# Shaping a minibinder against a bacterial transcriptional regulator

The target is a transcriptional regulatory protein from Alphaproteobacteria, or possibly one domain of it: MARESKSRWKSGPPRTRDQLQTYIPYLFNRLANRWNLDQNRDLSEHGVNNVVFRTLSVLFIYKTLTVNEIAVLAVTEQSTASRMVESMVTSGLVKREIAEEDQRRRVVGLTPDGEALLRKIWPVMANNYDKLIEGIAPDDIEVCARVLAKMVENIRQNQI

The starting design is a minibinder of 67 residues: SEISDEDWDYLGELFRQAVAAAEAGDEDRALEIIKEARDYVPKSKNPKAARQFYYFGMYVYGMIMSQ

Predicted starting complex, target first:
Amino acid sequence: MARESKSRWKSGPPRTRDQLQTYIPYLFNRLANRWNLDQNRDLSEHGVNNVVFRTLSVLFIYKTLTVNEIAVLAVTEQSTASRMVESMVTSGLVKREIAEEDQRRRVVGLTPDGEALLRKIWPVMANNYDKLIEGIAPDDIEVCARVLAKMVENIRQNQI
Amino acid sequence: SEISDEDWDYLGELFRQAVAAAEAGDEDRALEIIKEARDYVPKSKNPKAARQFYYFGMYVYGMIMSQ
């Protein structure tokens, strides 16, 4: 069964609803779209969007970053990152600092309020993940994660 | 129901170390640290919250490493 499933795409893309529902590119695009819609809706209840959430998350890991580093890591354009950081400073979520090792290096870090916001909104995001995996055996989740990671590795050089 | 301060600090630090190891080119070490975080989950005083945090940590790790 599985070996025959691998070969069934040689003659072209899926042509039936059943074939489409087992076609990996369809599945991960549908998951990503729905996941992003649900995440943005739930985040908006806390006055944030995905870019702000990603920014809080990378600052939690790195402690301090320049605005350029934030733009790269949170996957947004430089000008958008600059305006967002200005807004987050005004809201008290982040602060601008001069790096101790280089007084020309301007960095951004989380304030206590910024970390508290991340800690408050993180459970909302975690609950969406629980819904995603509801009714799936933990061993199957582990296998799924390994398979997906291999797929990402196979295409990484063409992936952002 | 909420994640404890202890778990927030501990698991957060593990993911910081995993990212640092991966950026240093030591992917095996990064995966060992992530496995340590996963293995800790059932040992937490609040395993549900710890598991949710583990998944959040993996999300952030994946986002950073997808650069």

The target site is mostly helical. One stretch presents Phe53, Ser57, Phe60, Ile61 and Tyr62, followed by Lys63 in a loop. Another mixes the nonpolar surfaces of Leu118, Trp122, Ala126 and Tyr129 with the charges of Glu115, Arg119 and Asp130. The binder meets them chiefly with its first and third helices.

All structures and outcomes here are computed predictions, not measurements. Each variant is made from, and compared with, the best design so far, called the parent. Replacements are always in the binder.

## 1. Threonine in place of Asp5, phenylalanine in place of Val60

Predicted binding is essentially unchanged by this pair, and the starting design remains the parent. In helix 1, Thr5 trades a salt bridge to the target's Arg119 for a hydrogen bond. In helix 3, valine touches only the target's Ser57, whereas phenylalanine also reaches its Phe53 and Arg54. The binder's Phe56 and Tyr59 lose contacts, however, so the larger ring may simply redistribute the packing.

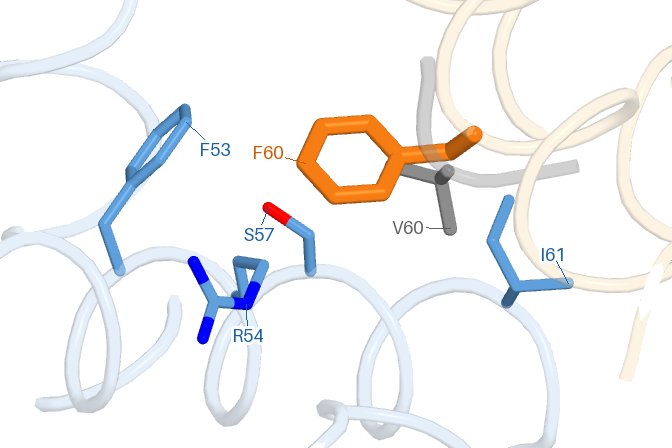
Phenylalanine (orange) in place of Val60 (gray), with the target's Phe53, Arg54, Ser57 and Ile61 in blue. These views use one predicted model apiece and draw its polar contacts as dashes; only those that persist from model to model count as bonds in the text.

## 2. Tryptophan in place of Val19

This replacement is predicted to impair binding. Like valine, the tryptophan rests against the target's Ile61 and Tyr62, and it adds a hydrogen bond to Tyr62. Over in helix 3, Ile64 gains a contact, but Tyr59 and Val60 lose packing and Arg51 loses its salt bridge to the target's Asp130. A bulky ring on one helix may disturb how the other sits.

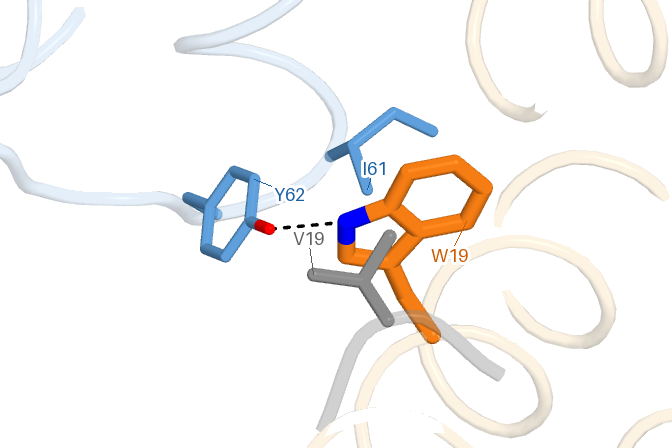
Tryptophan in place of Val19, beside the target's Ile61 and Tyr62.

## 3. Isoleucine in place of Glu23

Computed binding holds about level, so the replacement is not kept. Glu23, in helix 1, lies against the target's Tyr62 and hydrogen-bonds to it. Isoleucine preserves only the packing, which suggests that the hydrogen bond is dispensable.

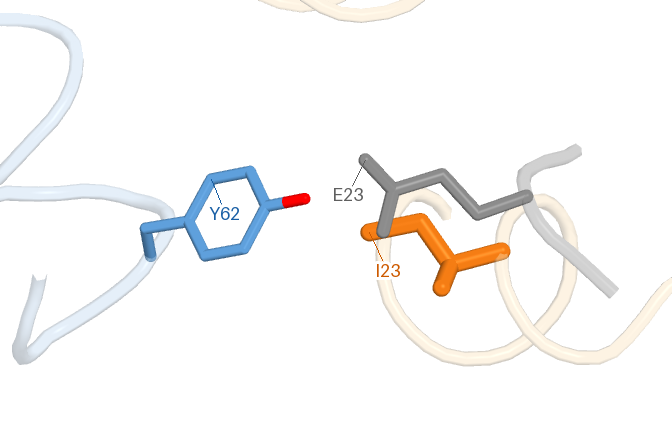
Isoleucine in place of Glu23, next to the target's Tyr62.

## 4. Methionine in place of Arg16

Predicted affinity hardly moves. Arg16, in helix 1, lies along the target's Phe60, Ile61 and Lys63 and donates a hydrogen bond to the Phe60 backbone, while bringing its positive charge near that of Lys63. Methionine keeps the packing but sheds both the hydrogen bond and the like-charge pairing, two effects that may cancel.

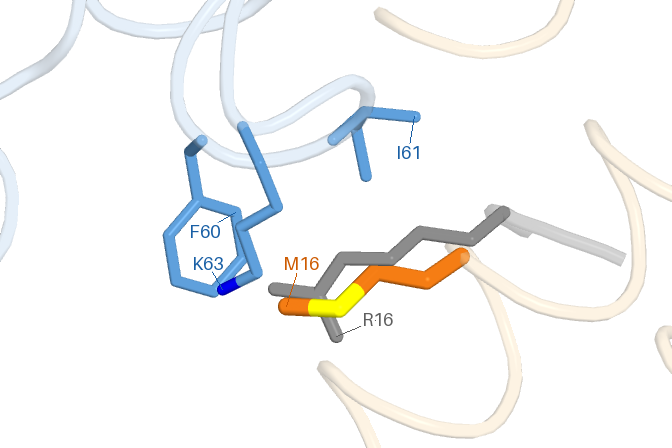
Methionine in place of Arg16, with the target's Phe60, Ile61 and Lys63.

## 5. Lysine in place of Arg16, tyrosine in place of Lys48

Together these leave predicted binding about where it was. Lys16 lacks the backbone hydrogen bond but still covers the target's Phe60 and Ile61. In helix 3, Lys48 has no stable partner, and tyrosine there only grazes the target's Asn127 and Asp130. As with methionine, a long, flexible chain seems sufficient at position 16.

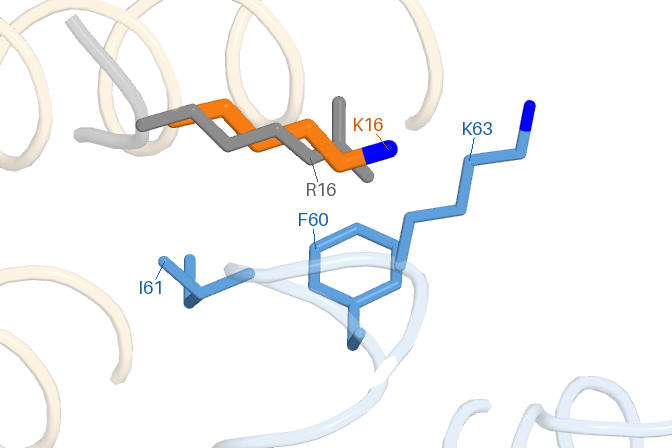
Lysine in place of Arg16, with the target's Phe60, Ile61 and Lys63.

## 6. Phenylalanine in place of Arg16

Computed binding goes down. The ring settles against the target's Tyr62 and Lys63, giving up arginine's hydrogen bond and its contact with Phe60 and Ile61. Because methionine and lysine manage without that bond, the lost packing is the likelier cause.

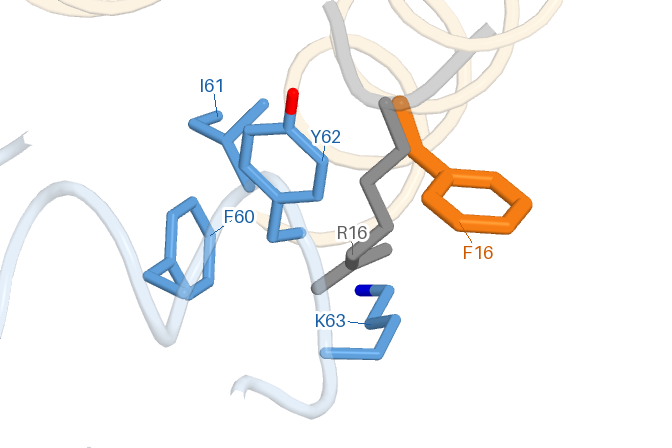
Phenylalanine in place of Arg16, near the target's Phe60, Ile61, Tyr62 and Lys63.

## 7. Lysine in place of Phe15

Lysine here is predicted to diminish binding. Phe15, in helix 1, only brushes the target's Ile61, and lysine makes fuller contact with it. Yet the binder's Arg51 loses its salt bridge to the target's Asp130, and the binder's Phe56 leaves the target's Ser57. The ring at position 15 may help support the binder's helices, a job that a flexible, charged chain would do poorly.

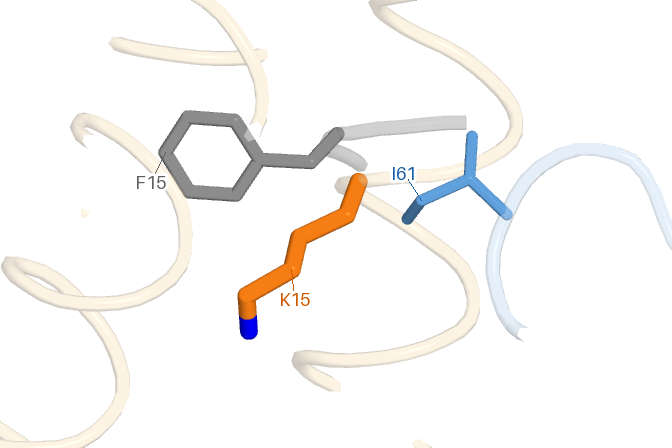
Lysine in place of Phe15, beside the target's Ile61.

## 8. Tyrosine in place of Arg16

Predicted affinity falls. Tyrosine behaves as phenylalanine does, meeting the target's Tyr62 and Lys63 while abandoning Phe60 and Ile61, and its hydroxyl does not restore the backbone hydrogen bond. A rigid ring apparently cannot follow the path that flexible chains take across this patch.

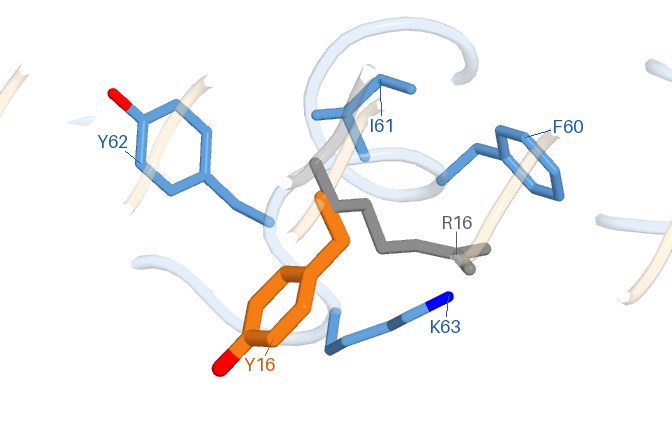
Tyrosine in place of Arg16, near the target's Phe60, Ile61, Tyr62 and Lys63.

## 9. Phenylalanine in place of Glu23

Predicted binding is reduced, and the parent is still the starting design. Phenylalanine touches the target's Tyr62 without glutamate's hydrogen bond, but so does the tolerated isoleucine. The ring's size or shape may be the difficulty. The binder's Tyr59 also loses contact with the target's Phe53, though the contacts do not settle the cause.

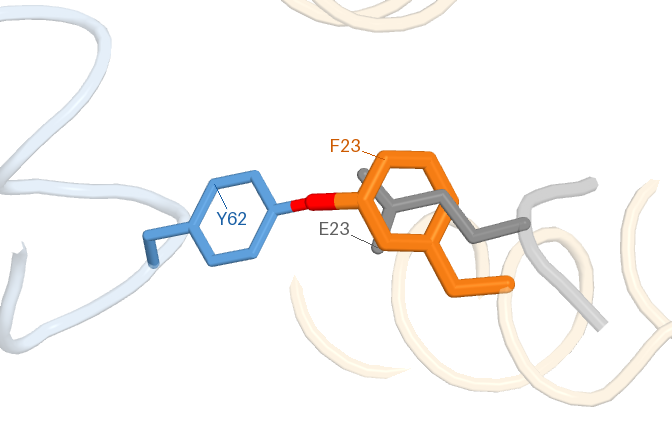
Phenylalanine in place of Glu23, next to the target's Tyr62.

## 10. Tyrosine in place of Phe15, leucine in place of Gly57

This pair is predicted to improve binding, and both replacements pass into the new parent. Tyr15 skims the target's Ile61 just as phenylalanine does. In helix 3, Gly57 makes no lasting contact, whereas leucine reaches the target's Phe60. The binder's Phe56 also gains the target's Met125, while Tyr59 parts from the target's Phe53.

Leucine plausibly fills a hydrophobic gap, and it generally favors a helix more than glycine does. Neither replacement is tested alone, however, so the credit belongs to the pair.

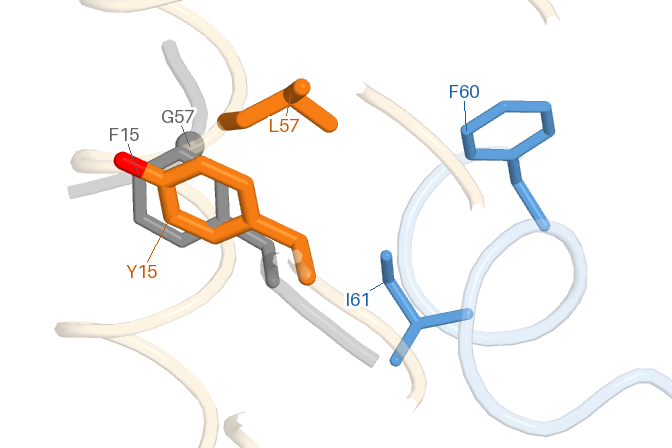
Leucine in place of Gly57 and tyrosine in place of Phe15, with the target's Phe60 and Ile61.

## 11. Lysine in place of Gln52

Predicted binding is practically unchanged, and the parent keeps glutamine. From helix 3, Gln52 leans on the target's Trp122 and Ala126 and hydrogen-bonds to its Asn127 and Asp130. Lysine retains these partners and turns the Asp130 interaction into a salt bridge. The cost of drawing charged groups out of water may offset the attraction.

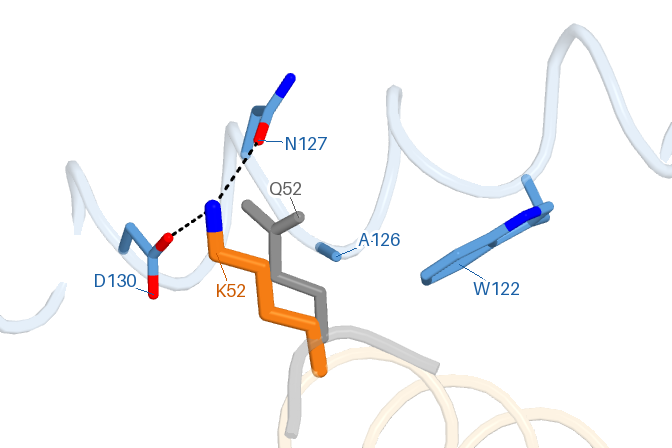
Lysine in place of Gln52, with the target's Trp122, Ala126, Asn127 and Asp130.

## 12. Isoleucine in place of Gly12, leucine in place of Val19

Predicted affinity falls sharply. In the parent's first helix, Gly12 sits just within reach of the target's Phe60, and Val19 meets its Ile61 and Tyr62. The variant cannot be placed reliably on the target, so there are no new contacts to interpret. Crowding is a reasonable guess, but either replacement, or both, could be responsible.

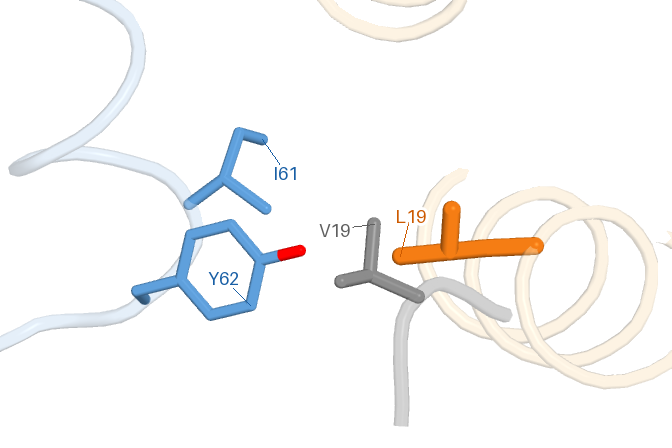
Leucine in place of Val19, with the target's Ile61 and Tyr62.

## 13. Tryptophan in place of both Ala49 and Gln52

Computed binding goes down steeply. Ala49, in helix 3, only grazes the target's Trp122, whereas Trp49 presses against Trp122 and Ala126. Trp52 spreads over the target's Phe53, Trp122, Ala126 and Tyr129 but lacks glutamine's hydrogen bonds. The binder shifts, and its Ile3 and Phe56 lose their hold on Trp122. The new rings appear to displace established contacts in making their own.

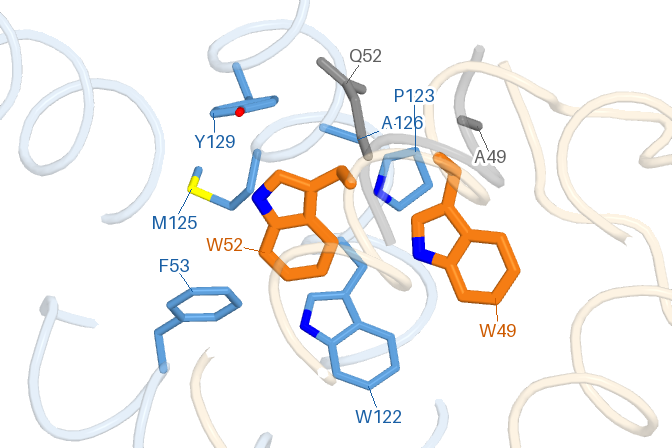
Tryptophan in place of Gln52 and Ala49, with the parent laid onto the new pose near the target's Phe53, Trp122, Ala126 and Tyr129.

## 14. Arginine in place of Gln52

Arginine is predicted to boost binding and joins Tyr15 and Leu57 in the parent. It keeps glutamine's packing against the target's Trp122 and Ala126 and the hydrogen bond to Asn127, and it forms a salt bridge with Asp130.

Lysine makes the same contacts without a gain, so charge alone does not explain the result. Arginine's longer reach and flat guanidinium group may engage the two polar partners with better geometry.

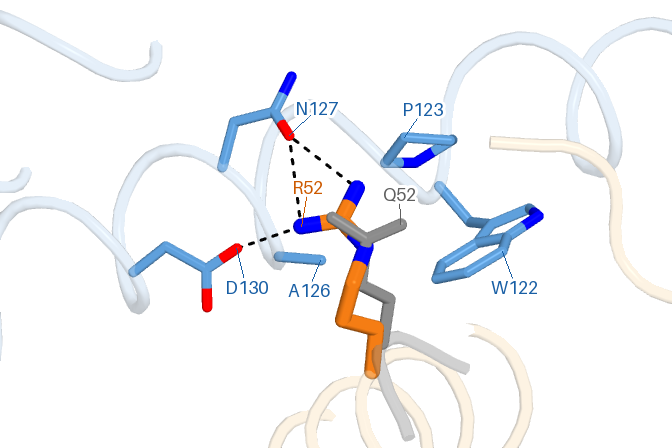
Arginine in place of Gln52, with the target's Trp122, Ala126, Asn127 and Asp130.

## 15. Proline in place of Tyr55

Predicted binding is greatly reduced, and the parent stands. Both residues touch the target's Tyr129, but with proline the binder's Leu57 no longer meets the target's Phe60. Proline has no backbone amide hydrogen to donate within a helix, so it probably distorts helix 3, which carries much of the interface.

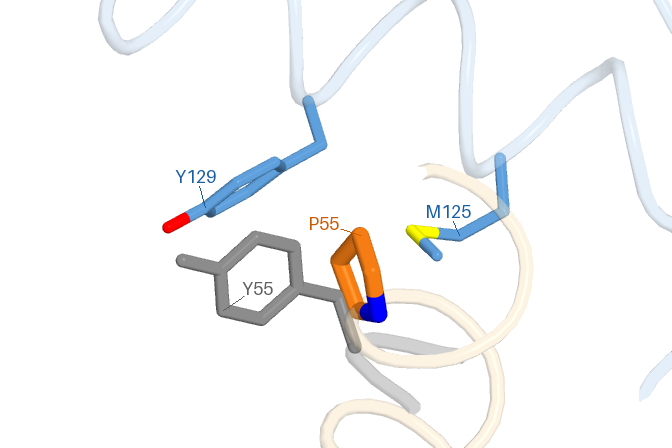
Proline in place of Tyr55, beside the target's Met125 and Tyr129.

## 16. Serine in place of Gly12, isoleucine in place of Val60

These replacements are predicted to impair binding, and neither is kept. Ser12 contacts the target's Phe60 more fully than glycine does, while Ile60 rests on the target's Ser57 as valine does. Nearby packing rearranges: the binder's Phe53 loses the target's Phe60, and its Trp8 exchanges the target's Leu118 for Trp122. Both variants that add a side chain at position 12 lower predicted affinity, hinting at a tight space, but each carries a second replacement.

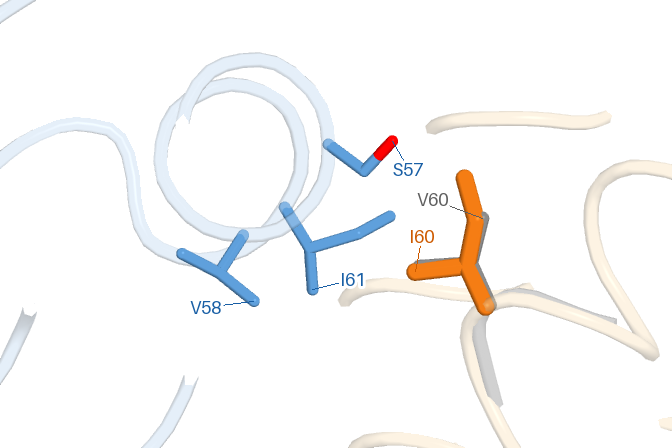
Isoleucine in place of Val60, with the target's Ser57, Val58 and Ile61.

## 17. Arginine in place of Tyr55

Predicted affinity rises, and this variant becomes the parent. Arginine preserves tyrosine's contact with the target's Tyr129 and adds a salt bridge to its Asp130. Unlike proline, it suits a helix, and it probably benefits from combining a chain that can lie against a ring with a charged tip that reaches the neighboring carboxylate.

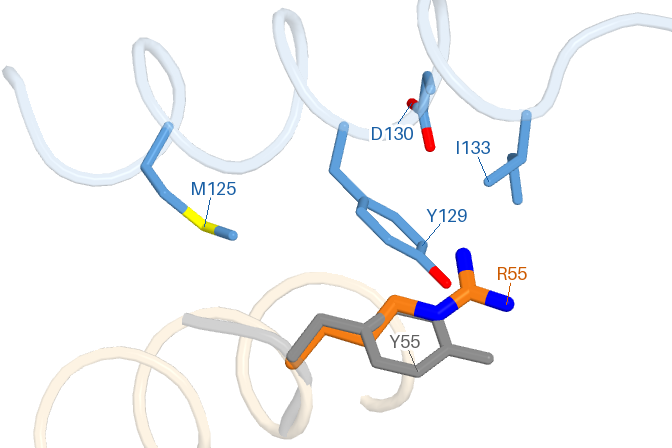
Arginine in place of Tyr55, with the target's Met125, Tyr129, Asp130 and Ile133.

## The final design

The best design carries Tyr15, Arg52, Arg55 and Leu57. Its interface is modelled with confidence, and predicted binding is greatly improved over the start.

Its sequence is: SEISDEDWDYLGELYRQAVAAAEAGDEDRALEIIKEARDYVPKSKNPKAARRFYRFLMYVYGMIMSQ

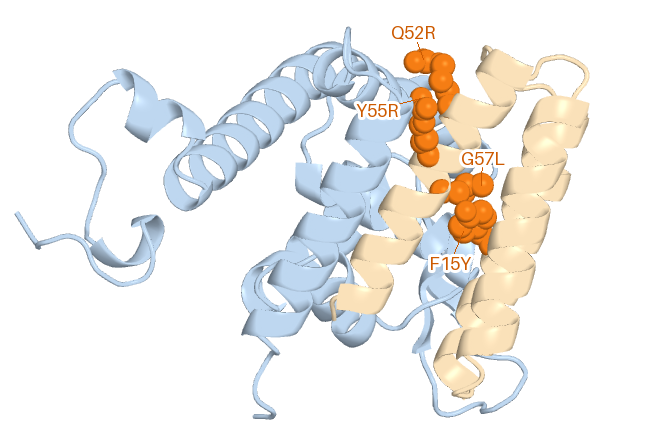
The final complex, with the target in pale blue, the binder in pale orange and the side chains that differ from the start as orange spheres.

## What this target wants from a binder

The predictions favor a hydrophobic center with polar contacts around it. The binder's Trp8, Phe53, Phe56 and Leu57 cover the patch around the target's Phe60 and Trp122, while its Val19, Val60, Met63 and Ile64 follow the target helix from Arg54 to Tyr62. The binder's N-terminal residues, including Ile3 and Asp5, hold the target's Arg119. Several of these positions are never varied, so their roles are inferred from contacts alone.

Near the target's Asp130, the predictions favor arginine at binder positions 52 and 55, where it supplies both packing and a salt bridge. They also favor Leu57 together with Tyr15. Position 16 suits a long, flexible chain that stays on the target's Phe60 and Ile61, and position 23 accepts glutamate or isoleucine.

The predictions disfavor aromatic rings at 16, phenylalanine at 23, tryptophan at 19, lysine at 15, paired tryptophans at 49 and 52, and proline at 55. Glycine is the cautious choice at 12. Above all, they favor new contacts that leave the binder's helices well seated on the target.